Target, an HTH marR-type domain-containing protein from Actinomycetes: MEVTALSTDEESAWRSYLRSHALLTRTLDAELRAEHGMTLLTYDALVQLSEAPGQAMYMRNLAAALLYSASGLTRIVDGLEKAGYAERRIDPANRRATLVTLTPEGMQALRAAWPTHVRGVRGHFARYLGDGEAPVLHRVLAAVAEDLETTPA

Starting binder, a 68-residue minibinder: RSPEVERRLDELFFDATRAYAEADEDTYARFAARGGELGPEARRRELSRREDEILDEYEREYDEIASE

Predicted complex (target, then binder):
Amino acid sequence: MEVTALSTDEESAWRSYLRSHALLTRTLDAELRAEHGMTLLTYDALVQLSEAPGQAMYMRNLAAALLYSASGLTRIVDGLEKAGYAERRIDPANRRATLVTLTPEGMQALRAAWPTHVRGVRGHFARYLGDGEAPVLHRVLAAVAEDLETTPA
Amino acid sequence: RSPEVERRLDELFFDATRAYAEADEDTYARFAARGGELGPEARRRELSRREDEILDEYEREYDEIASE
């Protein structure tokens, strides 16, 4: 396995990245659930919709933004609709496309949850970044993500 | 909820998120205007203080408006 060919520092960085990502995701999710009855994935979906033109996205674009399969996203959007945070509509300009549109209630939920999420990211992630470390981490992780986003599945 | 309350909450949210996004540069400018560059740790502490201030004020104003 080529993973065993990593330098000691590369191996440590990789394993720490995997562990920290999993723990951060779980922790931020637990905090949003406890304070707002909202999953992290719901929060992320609300952010994506709020930032999109017209506060609406095609289902496939929302799935891509959340790094989810189309089938997985259907369940998430069902949950958003049940909570009253989003609505599905057939796009009048493209009848084969479904738009997911943020509702006023969804915007209210995002506004209420925003401080919890920001404090979570600061307290669990940003606090540990020392001098000069944030730009280095960004450069490396962004390069990985950009390459993978342009690579066909 | 009344349309006026919704507009006030939207305006509050927009202003807070913008202030939060700009906090690093605003903190640097204030300290540079005092005739000296902060060390990295002091600047980071001041940025953190400013961010807490923005979030605390947001939550107080949000609760007041939303409790109408």

The site is a mostly helical stretch of the target from M107 to D131, where the nonpolar W114, P115 and V118 lie among the arginines R111, R119 and R122. The binder meets it with two helices. The first supplies F13 and Y20, the second L55 and Y58, and acidic residues on both pair with the arginines.

All structures here are computed, and each change in binding reflects how a prediction model rates a variant's interface, with nothing measured. Each design is compared with the baseline, the best sequence so far.

## Design 1: Positions 52 and 55

D52E/L55Y is expected to hurt binding severely. In the starting binder, D52 forms a salt bridge with target R122, and L55 rests against target W114, P115, V118 and R119. The variant has no reliable pose. Tyrosine may be too bulky for the leucine's place, though the longer acid could also contribute.

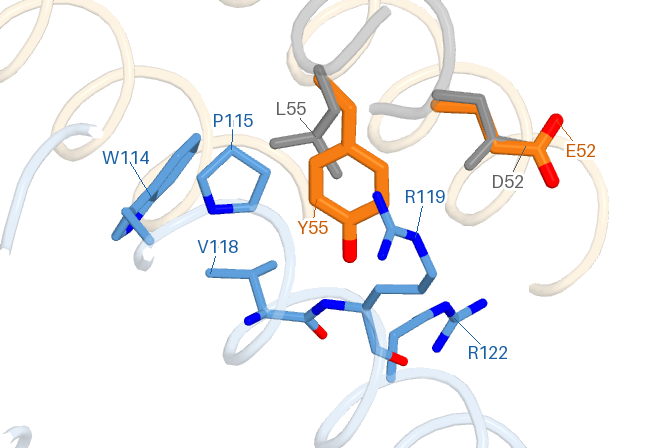
L55Y and D52E beside target W114, P115, V118, R119 and R122, with old side chains gray, new ones orange and target residues blue. The close-ups each come from a single predicted structure, whose polar contacts are dashed; the discussion ignores those that don't recur across predictions.

## Design 2: Positions 9 and 52

With L9W/D52W, a large loss of affinity is expected. Binder L9 lies against target R111, while D52 pairs with target R122. No dependable complex emerges with the tryptophans, so their contacts are unknown. Either large ring might crowd the interface.

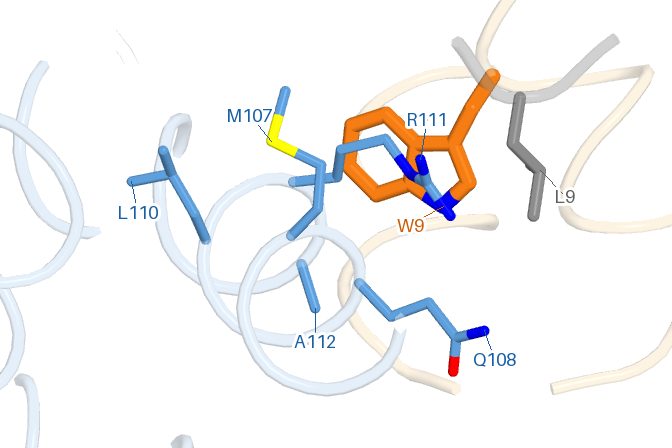
L9W, laid onto the baseline pose, near target M107, Q108, L110, R111 and A112.

## Design 3: Positions 1 and 55

R1K/L55S is expected to reduce affinity sharply, and the model cannot place the binder with confidence. Lysine keeps the positive charge that binder R1 holds near target R111. Serine is the more drastic replacement, and probably too small and polar to cover target W114, P115 and V118 as leucine does.

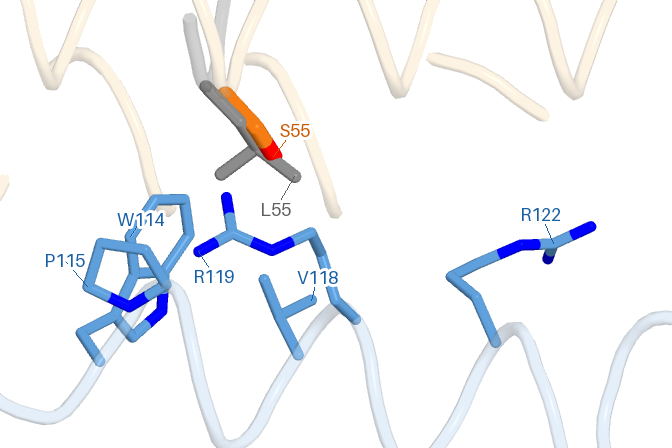
L55S with target W114, P115, V118, R119 and R122.

## Design 4: Positions 20 and 59

The pair Y20F/E59R is expected to hurt greatly. Binder F20 keeps the tyrosine's contacts with target W114, V118 and R122. At position 59, however, a salt bridge to target R119 gives way to a meeting of like charges, and the bridges from binder D52 and D56 also disappear. Repulsion that unsettles the second helix is a plausible cause.

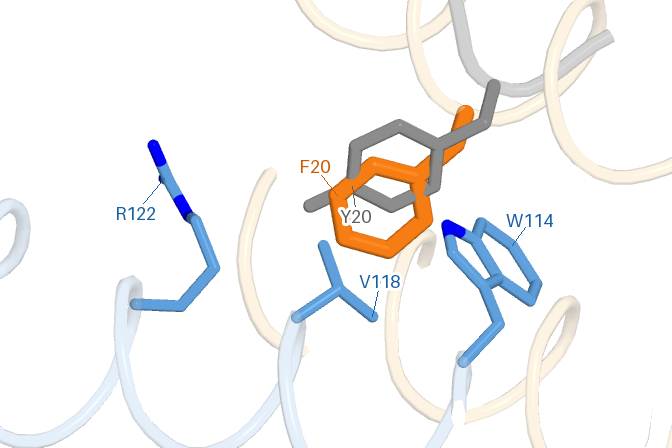
Y20F beside target W114, V118 and R122.

## Design 5: Positions 10 and 51

D10E/E51D is expected to reduce affinity by a wide margin. In the baseline, binder D10 pairs with target R111 and E51 with target R122. Both replacements preserve charge, yet the variant's pose is uncertain. This suggests that reach matters, since a single methylene can move a carboxylate away from its partner.

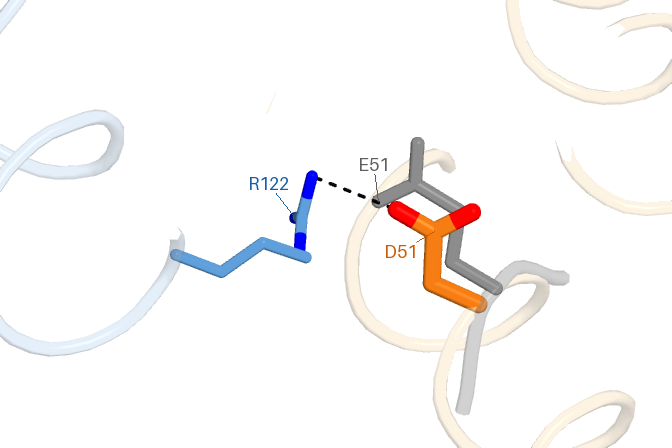
E51D and target R122.

## Design 6: Positions 40 and 58

Binding is expected to suffer with P40D/Y58F. Binder D40 puts a negative charge beside target D131, where proline makes an uncharged contact. F58 still lies against target W114 and P115, but lacks the hydroxyl that bonds to the backbone of target R111. Either change could explain the loss, which new hydrogen bonds to target Q108 do not offset.

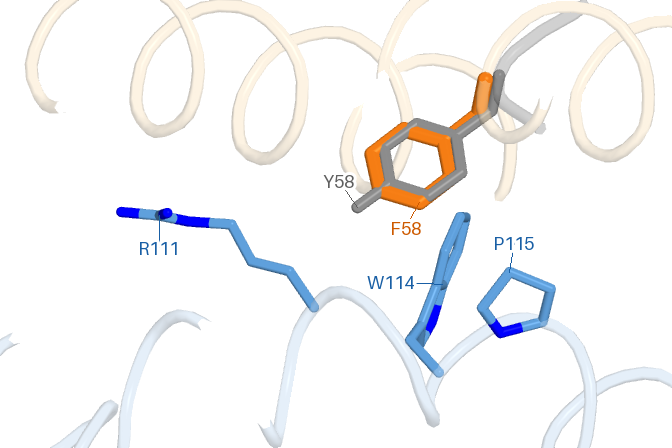
Y58F with target R111, W114 and P115.

## Design 7: Positions 6 and 48

E6Y/S48D is expected to leave affinity about the same. Binder Y6 trades a salt bridge to target R111 and a hydrogen bond to Q108 for packing against target P104 and Q108. D48 only grazes target R122, to which serine makes hydrogen bonds. The lost bonds may be dispensable, or the new packing may compensate. The starting sequence remains the baseline.

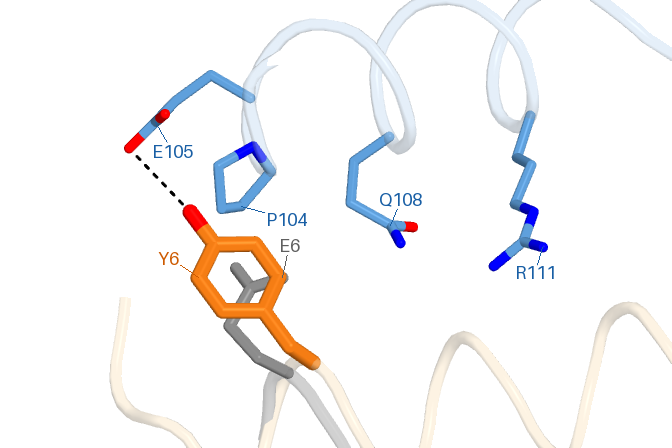
E6Y near target P104, E105, Q108 and R111.

## Design 8: Positions 44 and 55

R44K/L55K is expected to hurt badly, and it yields no trustworthy pose. Binder R44 only brushes target L129, so its conservative replacement seems the lesser suspect. K55 would bring a charge onto the target's nonpolar patch, close to the positive R119.

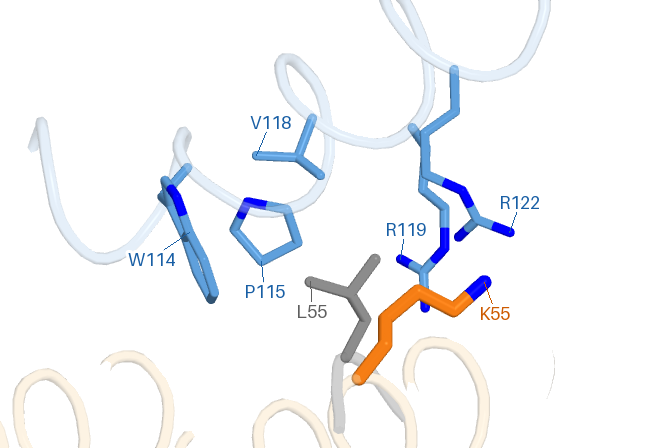
L55K, laid onto the baseline pose, with target W114, P115, V118, R119 and R122.

## Design 9: Positions 13 and 20

Lower affinity is expected from F13L/Y20F. The ring of binder F13 spans target M107, L110, R111 and W114, whereas leucine reaches only W114. F20 keeps target W114 and V118 but loses R122. Both helix positions stay hydrophobic, so reduced coverage of the target is the likely cost.

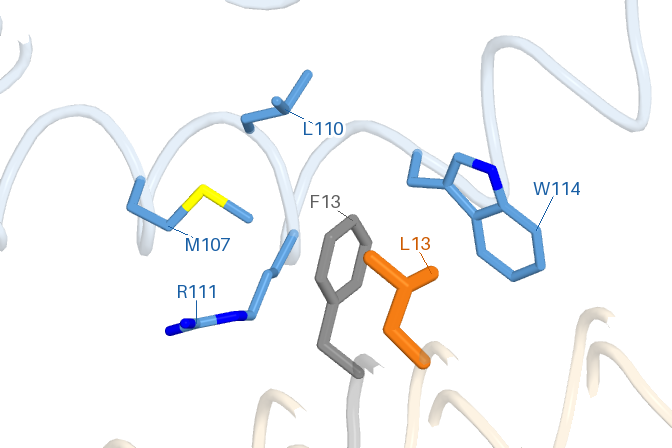
F13L beside target M107, L110, R111 and W114.

## Design 10: Positions 1 and 13

R1H/F13Y is expected to enhance affinity. Histidine removes the binder's positive charge near target R111 and forms a hydrogen bond with target Q108. Y13 retains the phenylalanine's packing against target M107, L110, R111 and W114. Relief of repulsion is a reasonable explanation, although the replacements are not tested separately. Both carry forward into a new baseline.

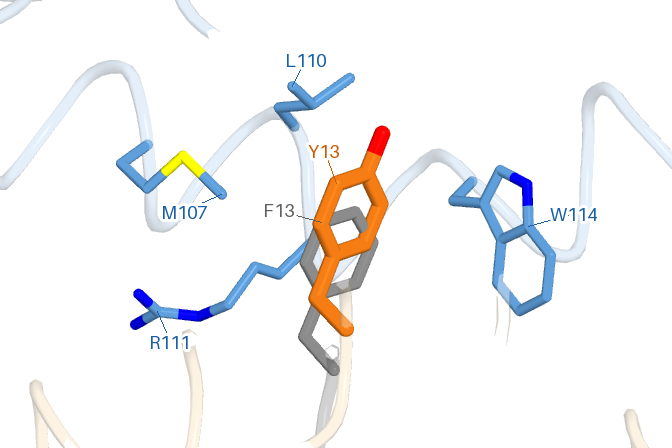
F13Y with target M107, L110, R111 and W114.

## Design 11: Positions 6 and 59

E6M/E59D is expected to hurt. Binder M6 touches target P104 but cannot form the salt bridge to R111. D59 keeps its bridge to target R119 while losing contact with P115. Since design 7 tolerates the loss of E6, the shorter acid at 59 may be responsible, or methionine may compensate less well than tyrosine.

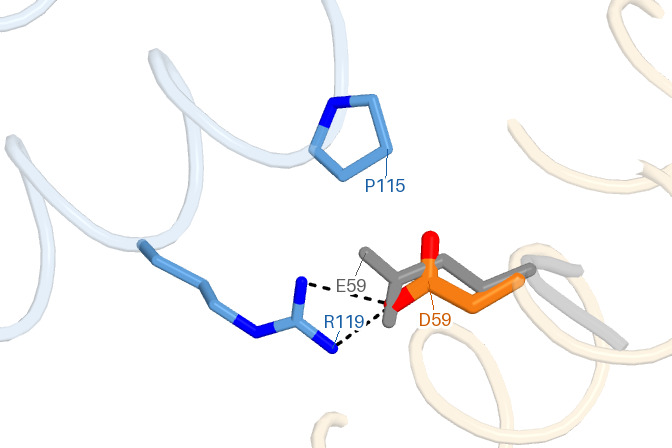
E59D beside target P115 and R119.

## Design 12: Positions 10 and 44

The replacements D10A/R44Q are expected to reduce affinity. Alanine gives up the salt bridge to target R111, and binder Q44 loses the arginine's faint contacts around target L129 and D131. Binder Y13 and F14 also lose contact with target L110 and M107, respectively. D10 may therefore help seat the first helix, though Q44 could share the blame.

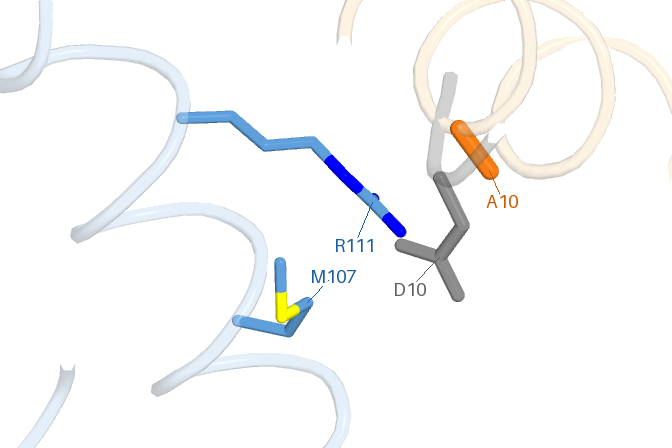
D10A near target M107 and R111.

## Design 13: Positions 13 and 44

A steep fall in affinity is expected for Y13Q/R44Q, whose placement on the target is unresolved. Glutamine at 13 removes the binder's ring from target M107, L110, R111 and W114. Design 12 also contains R44Q and suffers less, which points to the missing aromatic surface as a major cause.

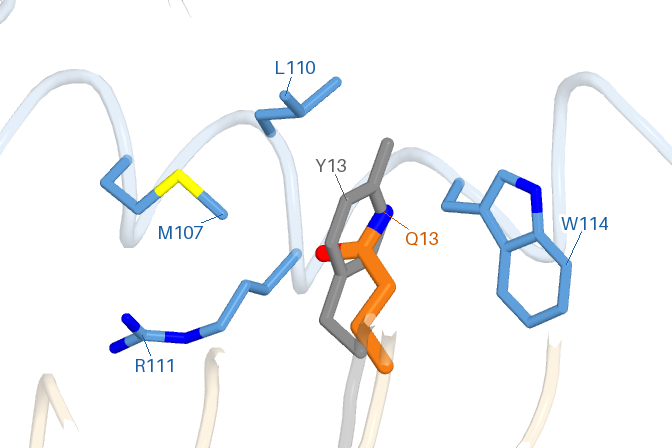
Y13Q, laid onto the baseline pose, with target M107, L110, R111 and W114.

## Design 14: Positions 16 and 62

A16S/Y62R is expected to help. Binder S16 stays against target W114, as alanine does. R62 exchanges the tyrosine's packing on target R111 for a hydrogen bond to that residue's backbone, and binder F14 gains contact with target S50. A long, flexible arginine can reach a backbone carbonyl even near positive side chains, which may underlie the gain. Both replacements join the baseline.

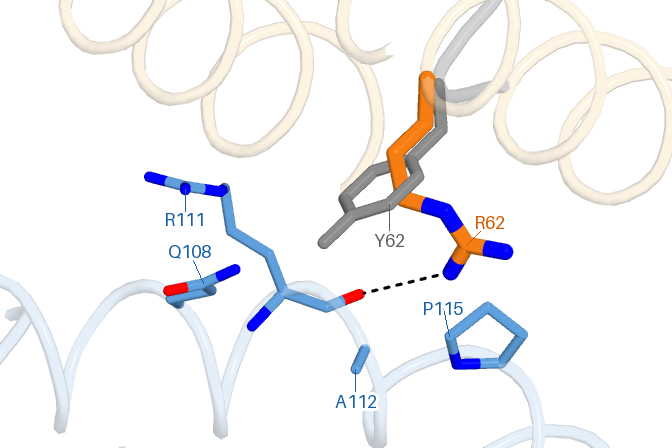
Y62R near target Q108, R111, A112 and P115.

## Design 15: Positions 44 and 55

R44Q/L55F is expected to reduce affinity greatly. Binder R44 now bonds to the backbone of target L129, a link that glutamine loses. F55 touches the same target residues as leucine, W114, P115, V118 and R119, but the backbone bond from binder R62 disappears. The bulkier ring may displace the second helix, although the contacts do not separate the two effects.

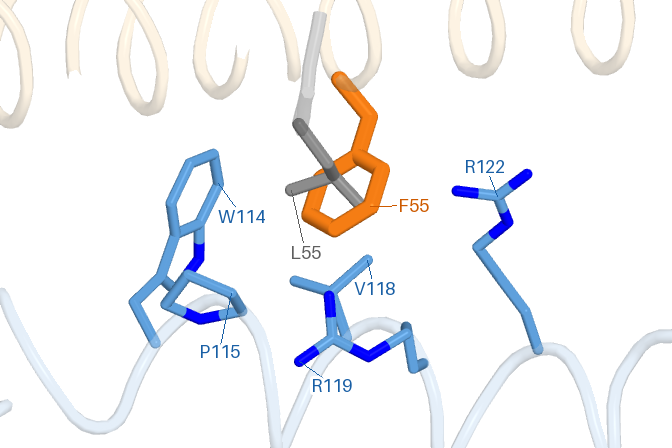
L55F with target W114, P115, V118, R119 and R122.

## Design 16: Positions 9 and 10

With L9V/D10W, binding is expected to suffer heavily, and no convincing pose is found. In the baseline, binder L9 and D10 both engage target R111, and D10 also touches M107. Valine is shorter and less suited to a helix than leucine, while tryptophan substitutes bulk for charge. Either could loosen the hold on R111.

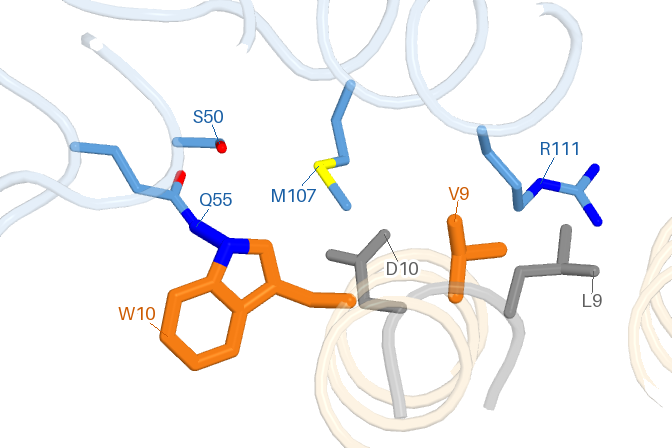
D10W and L9V near target S50, Q55, M107 and R111.

## Design 17: Positions 13 and 52

Little change in affinity is expected from Y13F/D52A, and the baseline stands. Binder F13 covers the same target residues as tyrosine, while A52 abandons the salt bridge to target R122. Unless the effects cancel, neither the hydroxyl nor this bridge is essential. The losses in designs 1 and 2 may thus stem from added size at 52 or from the accompanying replacements.

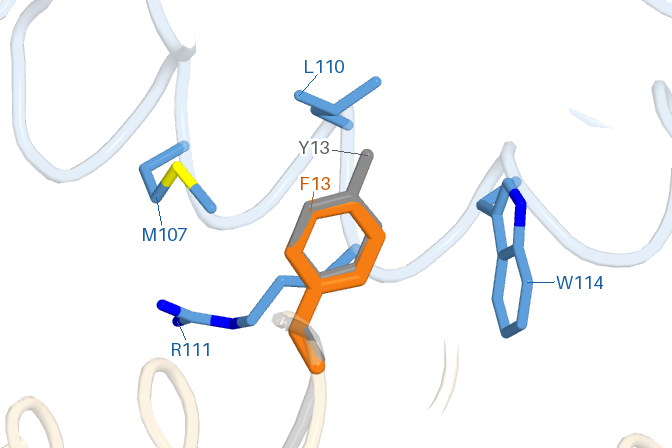
Y13F beside target M107, L110, R111 and W114.

## Design 18: Positions 6 and 51

E6N/E51D is expected to hurt. Binder N6 keeps a hydrogen bond to target R111 in place of the salt bridge. D51 scarcely reaches target R122, losing both the packing and the charge pairing of glutamate. Together with design 5, this suggests that position 51 needs the longer acid.

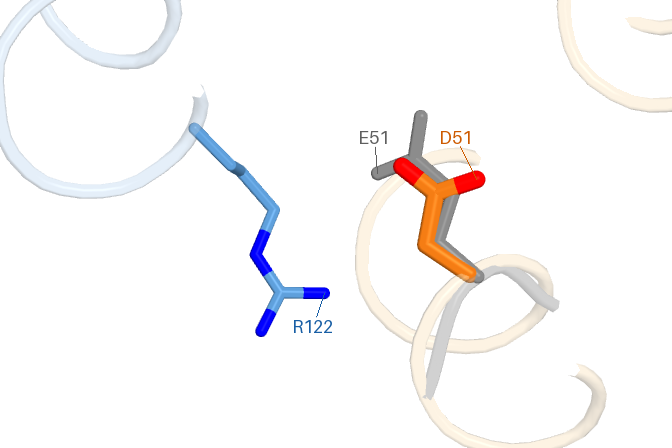
E51D next to target R122.

## Design 19: Positions 6 and 43

E6D/R43K is expected to make no appreciable difference, so neither replacement is kept. Binder D6 makes only marginal contact with target R111, and K43 loses the arginine's salt bridge to target D131. Both bridges lie toward the ends of the interface, where exposure to water may limit their value.

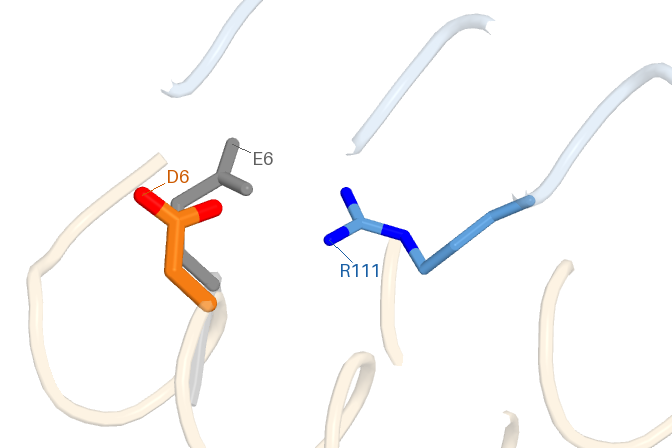
E6D and target R111.

## What the target favors

The best design is design 14, which carries R1H/F13Y/A16S/Y62R. Its modelled interface is confident, and it is expected to bind far better than the starting binder.

Final sequence: HSPEVERRLDELYFDSTRAYAEADEDTYARFAARGGELGPEARRRELSRREDEILDEYERERDEIASE

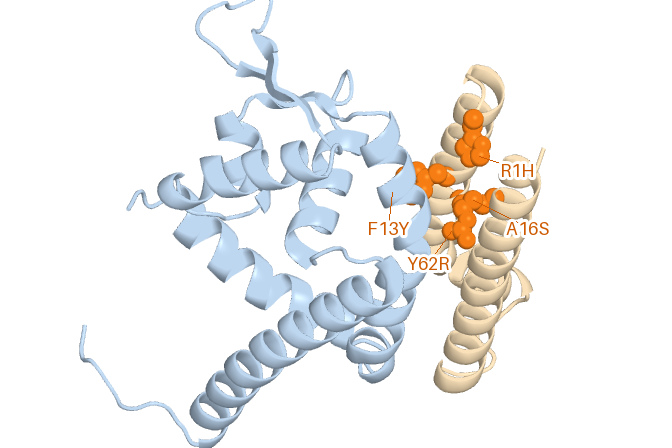
The final complex, with the target pale blue, the binder pale orange and side chains that differ from the start as orange spheres.

Because replacements come in pairs, preferences at single positions are inferences. The predictions favor close nonpolar packing around target W114. Binder position 13 suits an aromatic ring, phenylalanine or tyrosine, broad enough to reach target M107, L110 and R111 as well. Position 55 suits leucine, as every design with an aromatic, small polar or charged residue there is expected to bind far worse. Tyrosines at 20 and 58 complete the patch, the latter also bonding to the target backbone.

Around this core, the predictions favor acids of the right length: binder D10 for target R111, E51 for R122 and E59 for R119. The salt bridges from binder positions 6, 43 and 52 appear more dispensable. At the margins, the favored residues are histidine at 1, a small side chain at 16, and arginines at 44 and 62 that bond to the target backbone.

The changes to avoid, by these predictions, are losing the ring at 13, altering L55, placing tryptophans around 9, 10 or 52, and setting like charges directly against target R119 or D131.